The hard part of this site is that it is greasy and polar at once. Target helices offer aliphatic and aromatic side chains, but serine, threonine, asparagine and glutamine sit among them, and charged residues line the edges. A binder must bury enough hydrophobic surface to hold on while leaving no polar group without a partner. The target is a phosphopantetheine-binding protein from Actinomycetes, a family that carries its cargo on a flexible arm attached to a conserved serine.

Target sequence: MTQPDNVDLSDAVQPYIAPRTEVEHLIADVWAEALGRDRIGVHDDFFDLGGQSLQVTRVINRIQLLTGLEVDLRAFFEAPTVAGLADHVLEQFAALPESEKNRAEA

Starting minibinder: DKELERRLKFLKDLYKFLQQIIKELEEELEKRKKEKEKKDDDDEDEEYVTYLIKKNRNNFKSNQDWLREMIPELERERERRRQQ

The predicted pose of the binder on its target:
């Protein structure tokens, strides 16, 4: 048995959790490229991974171009993880006018 | 105080990078406008790309507006802490 039952909350290193949805995969890939990493766990904090102002700009620009959806900085800073950004992207898609949703899916 | 200074520097750098990307997107839009005028061409795919570039630029402008409000607010907080 090598799995510890004791959780060290003082120096929490997030366990790796792989992307679970297509949106999480897309965002994780964008982050990996921007941060120069092989993989990104969906709960990894962008800034703990070494993300800086330039990478924030690049990530937002890339996601907006790939999805056609708007990414708000406020939402990004409130939950700066792949999972959080994926939730924000899905909320932006849900908020689209119905005519624009049909074009995006086509 | 040290954390507040770090946040201010980060946001000011971000504001500067947003200015640069907005400028680049505006230049790309102007280039595409001139190219369309010369060709007199109604390319639906090209118009959709232009639409996406405009949307992206407008969102960066909106994000920059949010920073323009937040940075002075943090600067005022820094000044309040210095007067303690």
């Amino acid at each position: 048995m090598t799995q510890p039952d004791n959780v060290d909350l003082s120096d929490a290193v997030q366990p790796y959790i792989a992307p679970r949805t297509e949106v999480e995969h897309l965002i994780a890939d964008v982050w990996a490229e921007a941060l120069g990493r092989d993989r990104i766990g969906v709960h990894d904090d962008f800034f703990d991974l070494g993300g800086q102002s330039l990478q924030v700009t690049r990530v937002i620009n890339r996601i907006q171009l790939l999805t056609g959806l708007e990414v708000d900085l406020r939402a990004f800073f409130e939950a700066p993880t792949v999972a959080g950004l994926a939730d924000h992207v899905l909320e932006q898609f849900a908020a689209l006018p119905e005519s624009e949703k049909n074009r995006a899916e086509a | 105080d040290k954390e507040l200074e770090r946040r201010l520097k980060f946001l000011k750098d971000l504001y500067k990078f947003l200015q640069q990307i907005i400028k680049e997107l505006e230049e790309e839009l102007e280039k595409r406008k001139k190219e369309k005028e010369k060709k007199d061409d109604d390319d639906e795919d090209e118009e959709y790309v232009t639409y996406l570039i405009k949307k992206n630029r407008n969102n960066f402008k909106s994000n920059q507006d949010w920073l323009r409000e937040m940075i002075p607010e943090l600067e005022r907080e820094r000044e309040r802490r210095r007067q303690q």

Two binder helices make the contacts. In helix 1, Phe10, Leu11, Leu14, Phe17 and Ile21 face the target's Phe47, Ser53, Leu54, Val56, Thr57 and Phe77. In helix 2, Tyr48, Tyr51, Lys55, Asn56, Asn59, Phe60, Asn63, Trp66 and Leu67 run from the target's Arg103 and Glu100 to its Leu73 and Arg74.

The structures are computed, and so are the outcomes: each verdict comes from a prediction model's view of the interface, and no experiment has tested any of them.

## Phe17Met

Problem: Binder Phe17, in helix 1, lies against the target's Ser53 and Leu54. Can a flexible, unbranched side chain replace the aromatic ring?

Solution: Phe17Met is predicted to be deleterious, so the starting design remains the working design. Met17 still touches Ser53 and Leu54, but elsewhere Tyr48 loses its contact with the target's Arg103, and Lys55 its salt bridge with Glu100. Perhaps methionine gives up the ring without gaining a new kind of contact.

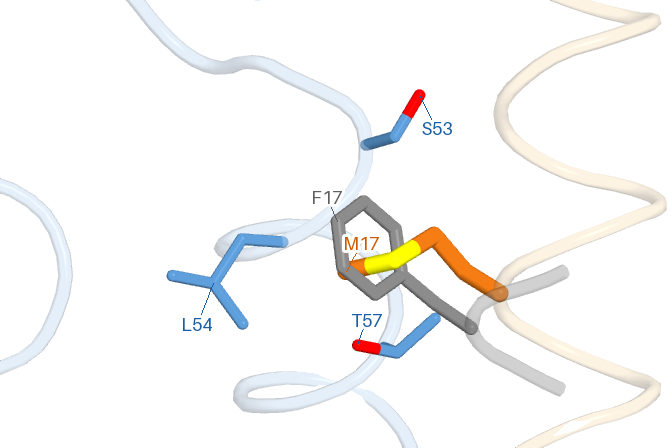
Phe17Met in the binder, with the old side chain in gray, the new one in orange and the target's Ser53, Leu54 and Thr57 in blue. These views use one predicted model apiece and draw its polar contacts as dashes; the text counts only contacts that most of the models share.

## Leu14Lys

Problem: Leu14, in the middle of helix 1, packs against the target's Ser53, Val56, Leu73 and Phe77. What happens if a long, positively charged side chain takes its place?

Solution: This candidate scores far below the working design, which stays unchanged. The model finds no placement for the interface that can be trusted, so there are no new contacts to read. The likely reason is the cost of pushing a charge into a mostly hydrophobic pocket.

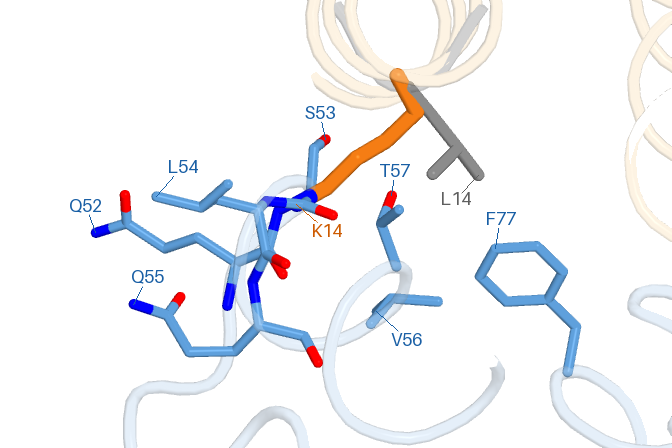
Leu14Lys laid onto the earlier design's pose, near the target's Gln52, Ser53, Leu54, Gln55, Val56, Thr57 and Phe77.

## Ile21Gln

Problem: Further along helix 1, Ile21 packs on the target's Thr57 and Asn61. Both neighbors are polar, so would a polar glutamine suit them better?

Solution: Ile21Gln is predicted to bind more weakly than the working design, and it is not kept. Its pose is too uncertain to show whether Gln21 meets either neighbor. One reading is that the hydrophobic surface of isoleucine matters here even beside polar residues.

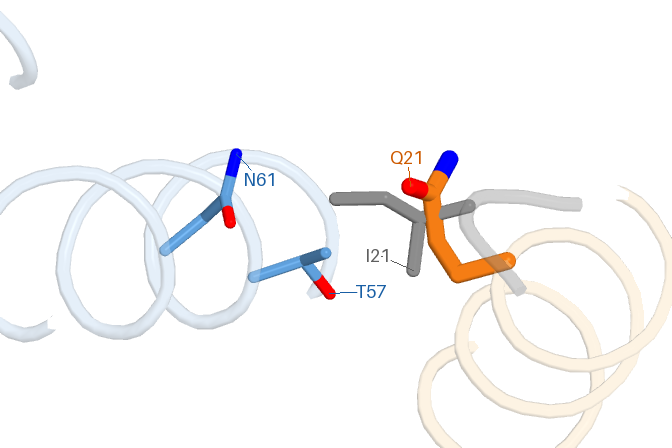
Ile21Gln in the binder, beside the target's Thr57 and Asn61.

## Phe17Asp/Trp66Tyr

Problem: Two substitutions arrive together. Phe17 packs on the target's Ser53 and Leu54, and becomes a short, acidic aspartate. Trp66, in helix 2, packs on the target's Leu73, Arg74 and Phe77, and becomes a smaller aromatic with a hydroxyl. Can the interface absorb both?

Solution: The pair is predicted to be beneficial, by a plain margin, and becomes the new working design. Asp17 hydrogen-bonds to Ser53 and to the backbone of Leu54, while Tyr66 keeps all three of tryptophan's contacts. Leu18 now reaches Thr57, though Ile21 no longer does, and the backbone hydrogen bond from Phe10 to Ser53 is gone. The new polar contacts may help, but the pair was scored as one, so neither substitution can claim the gain.

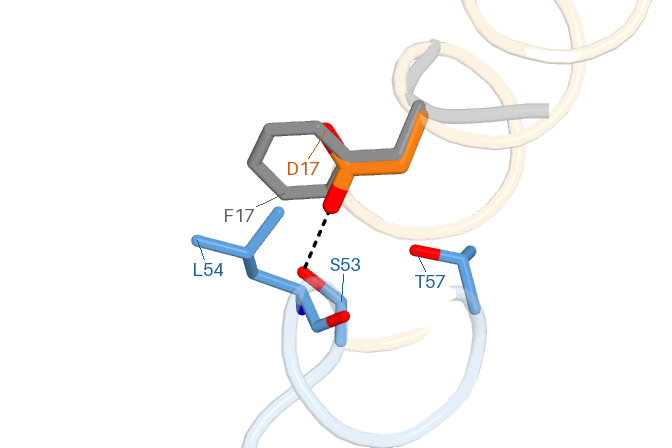
Phe17Asp in the binder, beside the target's Ser53, Leu54 and Thr57.

## Phe10Ala/Leu67Ile

Problem: Phe10, near the start of helix 1, now packs on the target's Phe47, Gln52, Ser53, Val56 and Phe77. Leu67, in helix 2, packs on Leu73. Can the first shrink to alanine while the second changes only its branching?

Solution: The double substitution is predicted to be badly damaging, and the Asp17/Tyr66 design carries on. No reliable pose emerges for either new residue. Removing a large aromatic that touches five target residues is a plausible cause, but the two changes were not separated.

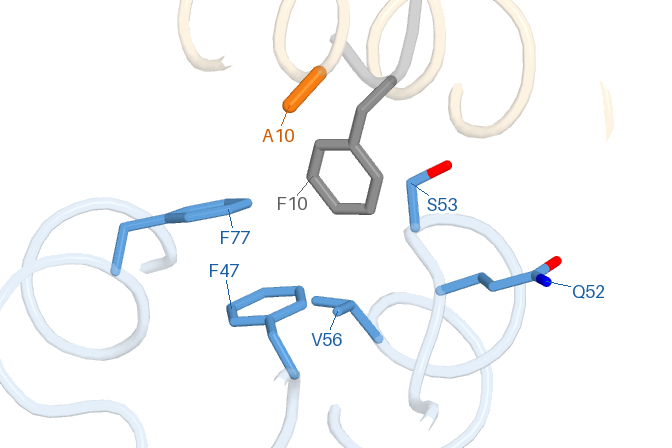
Phe10Ala in the binder, beside the target's Phe47, Gln52, Ser53, Val56 and Phe77.

## Leu67Phe

Problem: Leu67 packs on the target's Leu73. Is there room, and any use, for a larger aromatic side chain?

Solution: Leu67Phe is predicted to be neutral; the working design is kept as it was. Phe67 still packs on Leu73, and Leu18 joins it there, while binder Glu24 forms a salt bridge with the target's Arg58. Against that, Leu11 loses Phe77, and Leu14 loses Val56 and Leu73. The extra bulk seems to bring gains and losses that roughly cancel.

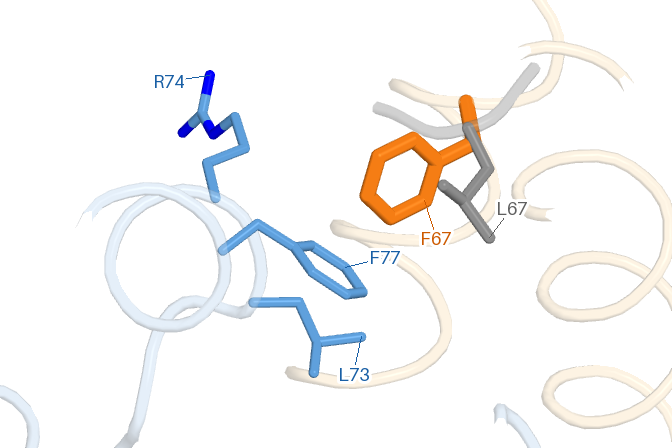
Leu67Phe in the binder, beside the target's Leu73, Arg74 and Phe77.

## Leu11Ala

Problem: Leu11, in helix 1, has a single target contact, packing on Phe77. Does so modest a contact matter?

Solution: It appears to. The candidate scores below the working design and is set aside. Ala11 has no lasting contact with the target. Ile21 regains Thr57, but Phe10 loses Gln52, Asn59 loses its packing on Gln64, and Asn63 loses its hydrogen bond to the backbone of Val71. Alanine is probably too short to cover Phe77.

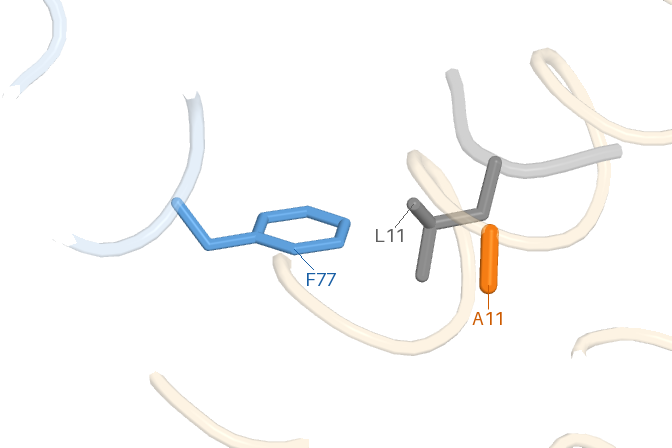
Leu11Ala in the binder, beside the target's Phe77.

## Lys55Leu

Problem: Lys55, in helix 2, hydrogen-bonds to the backbone of the target's Gly68 and packs on Glu70. Could a neutral, greasy leucine do the job by packing alone?

Solution: Lys55Leu is predicted to be deleterious, and lysine stays. Leu55 does pack on Gly68 and Glu70, but the hydrogen bond is gone. The likely reason is that leucine has no positive charge to set against an acidic neighbor.

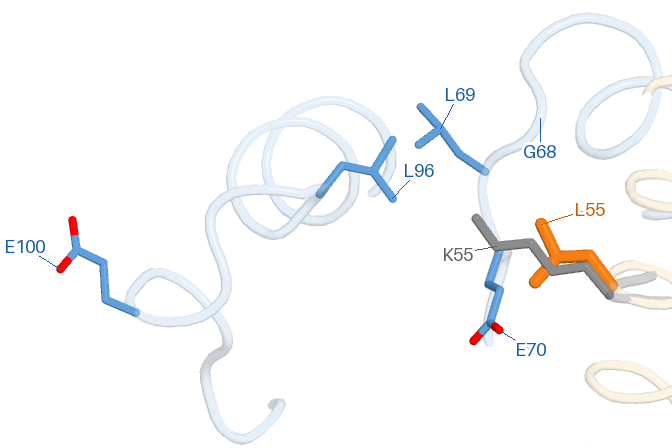
Lys55Leu in the binder, beside the target's Gly68, Leu69, Glu70, Leu96 and Glu100.

## Leu25Ile/Tyr66Val

Problem: Leu25, late in helix 1, only grazes the target's Asn61, and becomes its isomer isoleucine. Tyr66 packs on Leu73, Arg74 and Phe77, and becomes the much smaller valine. Does the site need the ring at 66?

Solution: Together they are predicted to bind more weakly, so the working design does not change. Val66 keeps only Arg74, and Ile25 has no steady contact. Binder Glu69 gains a salt bridge with Arg74, but Ile21 loses Asn61, Lys55 its packing on Glu70, and Asn59 its hydrogen bond to Gln64. The lost aromatic surface at 66 is a reasonable suspect, though the pairing leaves the blame shared.

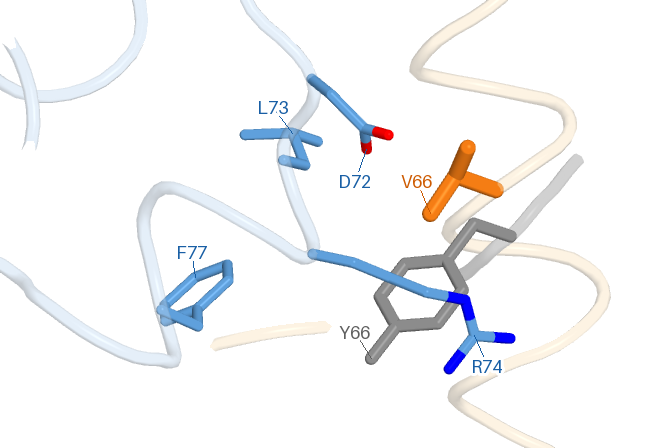
Tyr66Val in the binder, beside the target's Asp72, Leu73, Arg74 and Phe77.

## Leu14Lys, beside Asp17 and Tyr66

Problem: The substitution Leu14Lys returns in a changed setting, since the working design now has an acidic Asp17 one position class away in the same helix. Leu14 still packs on the target's Ser53, Val56, Leu73 and Phe77. Does the new background make a lysine acceptable?

Solution: No. The candidate again falls far below the working design, which is retained, and again there is no dependable pose. The same inference holds: a charge is a poor match for this largely hydrophobic pocket.

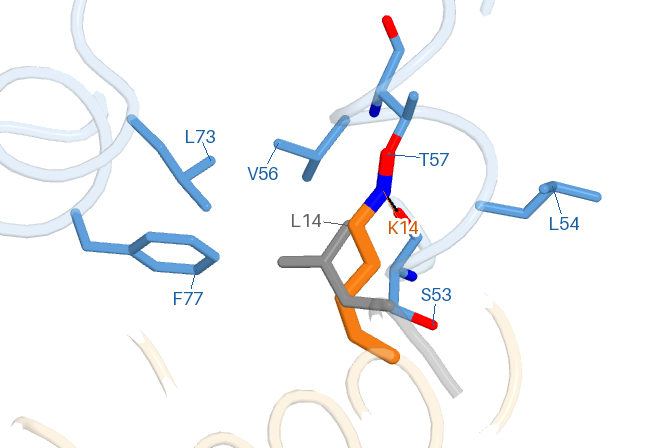
Leu14Lys in the binder, beside the target's Ser53, Leu54, Val56, Thr57, Leu73 and Phe77.

## Leu11Gln/Leu67Lys

Problem: Leu11 packs on the target's Phe77, and Leu67 on its Leu73. Can both hydrophobic contacts give way to longer polar side chains, one neutral and one charged?

Solution: This pair is predicted to be severely damaging, and both leucines stay. Neither new side chain settles anywhere the model is sure of. Polar groups facing hydrophobic partners are the probable trouble, but how much each contributes is unknown.

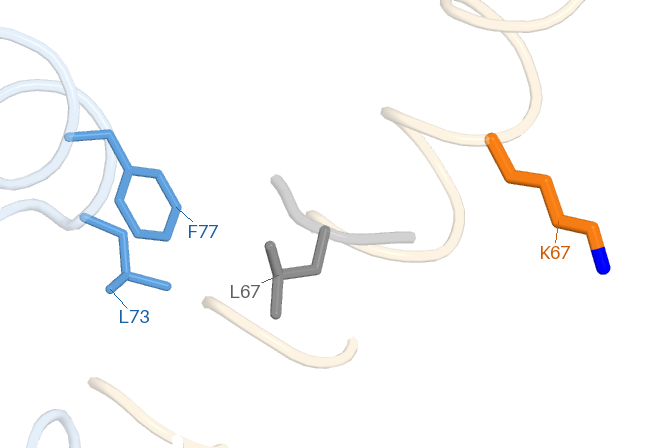
Leu67Lys laid onto the earlier design's pose, beside the target's Leu73 and Phe77.

## Tyr66Phe

Problem: Tyr66 packs on the target's Leu73, Arg74 and Phe77. Phenylalanine keeps the ring and drops only the hydroxyl. Is the ring enough?

Solution: Tyr66Phe scores below the working design, and tyrosine is retained. Phe66 packs on the same three residues, so the listed contacts don't explain the drop. The only chemical difference is the polar hydroxyl, which hints that it is worth something here.

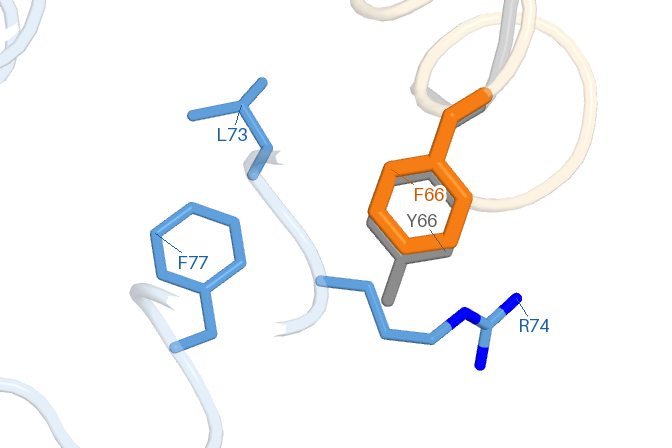
Tyr66Phe in the binder, beside the target's Leu73, Arg74 and Phe77.

## Asn56Trp

Problem: Asn56, midway along helix 2, hydrogen-bonds to the target's Asn61 and Gln64. Would a large aromatic gain more by packing than it loses in polar contacts?

Solution: The model expects much weaker binding, and the working design keeps Asn56. No trustworthy pose is available for Trp56. The simplest inference is size: tryptophan is probably too bulky for this spot.

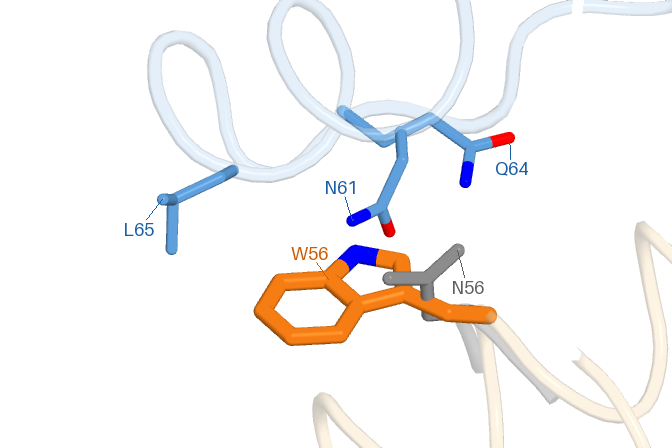
Asn56Trp in the binder, beside the target's Asn61, Gln64 and Leu65.

## Leu14Asp

Problem: Leu14 sits among the target's Ser53, Val56, Leu73 and Phe77. Aspartate is shorter than lysine and carries the opposite charge. Does either difference help?

Solution: Leu14Asp is predicted to be highly damaging, and leucine remains. The pose is once more too uncertain to interpret. With both signs of charge faring badly, the likely problem is charge itself in a hydrophobic setting.

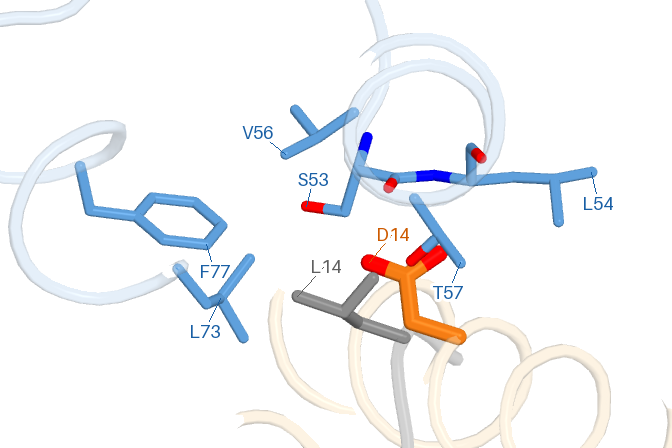
Leu14Asp in the binder, beside the target's Ser53, Leu54, Val56, Thr57, Leu73 and Phe77.

## Phe60Asn/Tyr66Gly

Problem: Phe60, in helix 2, packs on the target's Ile60 and Asn61, while Tyr66 packs on Leu73, Arg74 and Phe77. What if one ring becomes a small polar group and the other disappears?

Solution: The candidate lands far below the working design, which goes forward untouched. Neither position has a pose worth reading. Losing two aromatic side chains at once probably strips away too much packing surface, and the result cannot say which loss costs more.

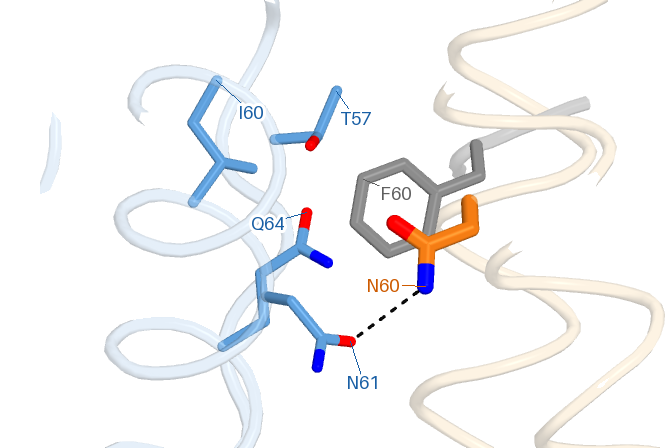
Phe60Asn in the binder, beside the target's Thr57, Ile60, Asn61 and Gln64.

## Asn56Ala

Problem: Asn56 still hydrogen-bonds to the target's Asn61 and Gln64. Alanine can make neither bond, but it is small and nonpolar. Does the design miss the asparagine?

Solution: Asn56Ala is predicted to be strongly advantageous, and it joins the working design. Ala56 makes only slight contact with Asn61, Gln64 and Leu65, and Asn59 loses its packing on Gln64. On contacts alone the design should look poorer, so they don't explain the large gain. A small side chain may simply fit this crowded spot better.

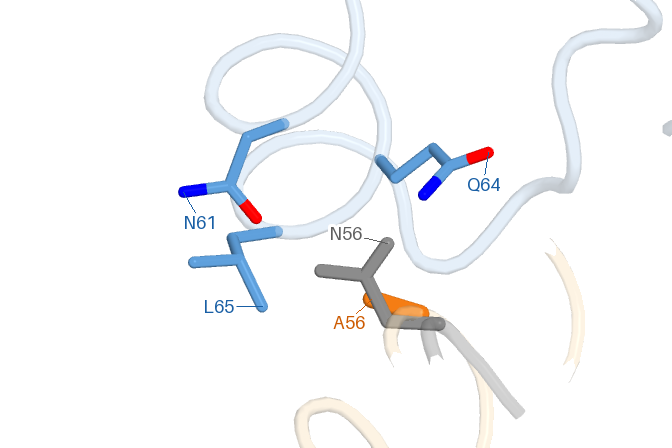
Asn56Ala in the binder, beside the target's Asn61, Gln64 and Leu65.

## Tyr48Leu

Problem: Tyr48, near the start of helix 2, packs on the target's Arg103. Can leucine, hydrophobic but not aromatic, cover the same residue?

Solution: Tyr48Leu is predicted to bind more weakly, so the working design keeps its tyrosine. Leu48 hardly meets Arg103, and nearby Tyr51 loses its packing on Glu100, although Asn59 recovers Gln64. An aromatic ring pairs well with a positively charged arginine, and leucine can't replace that.

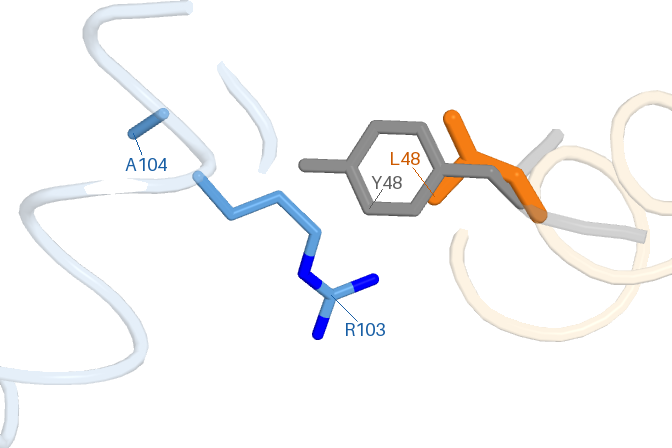
Tyr48Leu in the binder, beside the target's Arg103 and Ala104.

## Leu25Asp

Problem: Leu25 makes only marginal contact with the target's Asn61. Is a position this peripheral free to take a charge?

Solution: Not according to the model, which rates Leu25Asp as deleterious; leucine is kept. Asp25 has no steady target contact, but Leu25 had little to lose, so the contacts barely account for the drop.

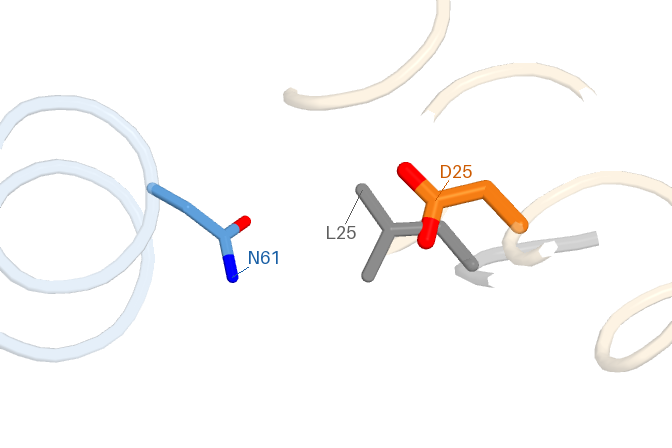
Leu25Asp in the binder, beside the target's Asn61.

## The final design

The best design overall is the one that carries Phe17Asp, Trp66Tyr and Asn56Ala. It scores far above the starting design, and its interface is predicted with confidence.

Final design: DKELERRLKFLKDLYKDLQQIIKELEEELEKRKKEKEKKDDDDEDEEYVTYLIKKARNNFKSNQDYLREMIPELERERERRRQQ

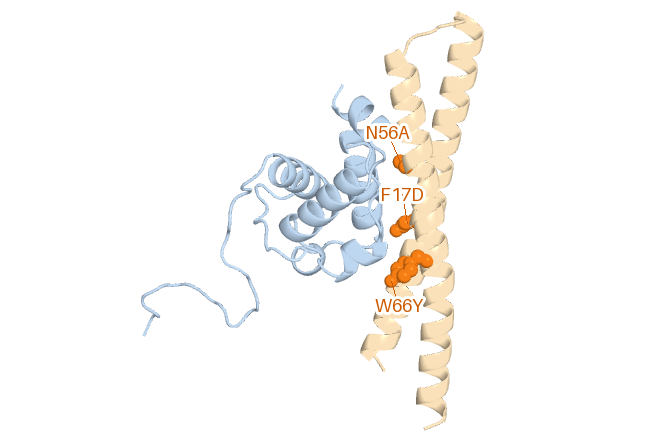
The whole final complex, with the target in pale blue, the binder in pale orange and the side chains that differ from the start as orange spheres.

## What this target wants from a binder

The predictions favor a hydrophobic core in helix 1. Position 14 wants leucine against the target's Val56, Leu73 and Phe77; lysine and aspartate both fail there by a wide margin. Position 11 wants enough bulk to cover Phe77, and position 21 favors isoleucine over glutamine. Phe10 makes broad contact and looks worth keeping, though it was changed only alongside Leu67. Position 17 is different: aspartate can bond with Ser53 and Leu54, but its benefit was seen only together with Trp66Tyr.

In helix 2, the predictions favor aromatic residues at the ends of the interface: Tyr48 on Arg103, and Tyr66 on Leu73 and Arg74, where even phenylalanine scores lower. Position 55 wants lysine, with its positive charge near Glu70 and Glu100. Position 56 wants something small, as alanine does far better than asparagine and tryptophan far worse. Position 67 accepts leucine or phenylalanine about equally. Phe60 packs on Ile60 and Asn61, but was tested only in a pair. Asn59 and Asn63 hydrogen-bond to the target's loop backbone at Val71, and were never varied, so their value is inferred from contacts alone.

What to avoid is charge in the hydrophobic center, bulk at position 56, and trimming the side chains that cover Phe77. A charge at position 25 is also disfavored, for reasons the contacts leave open. And counting contacts is not enough: the substitution with the largest predicted gain removed two hydrogen bonds.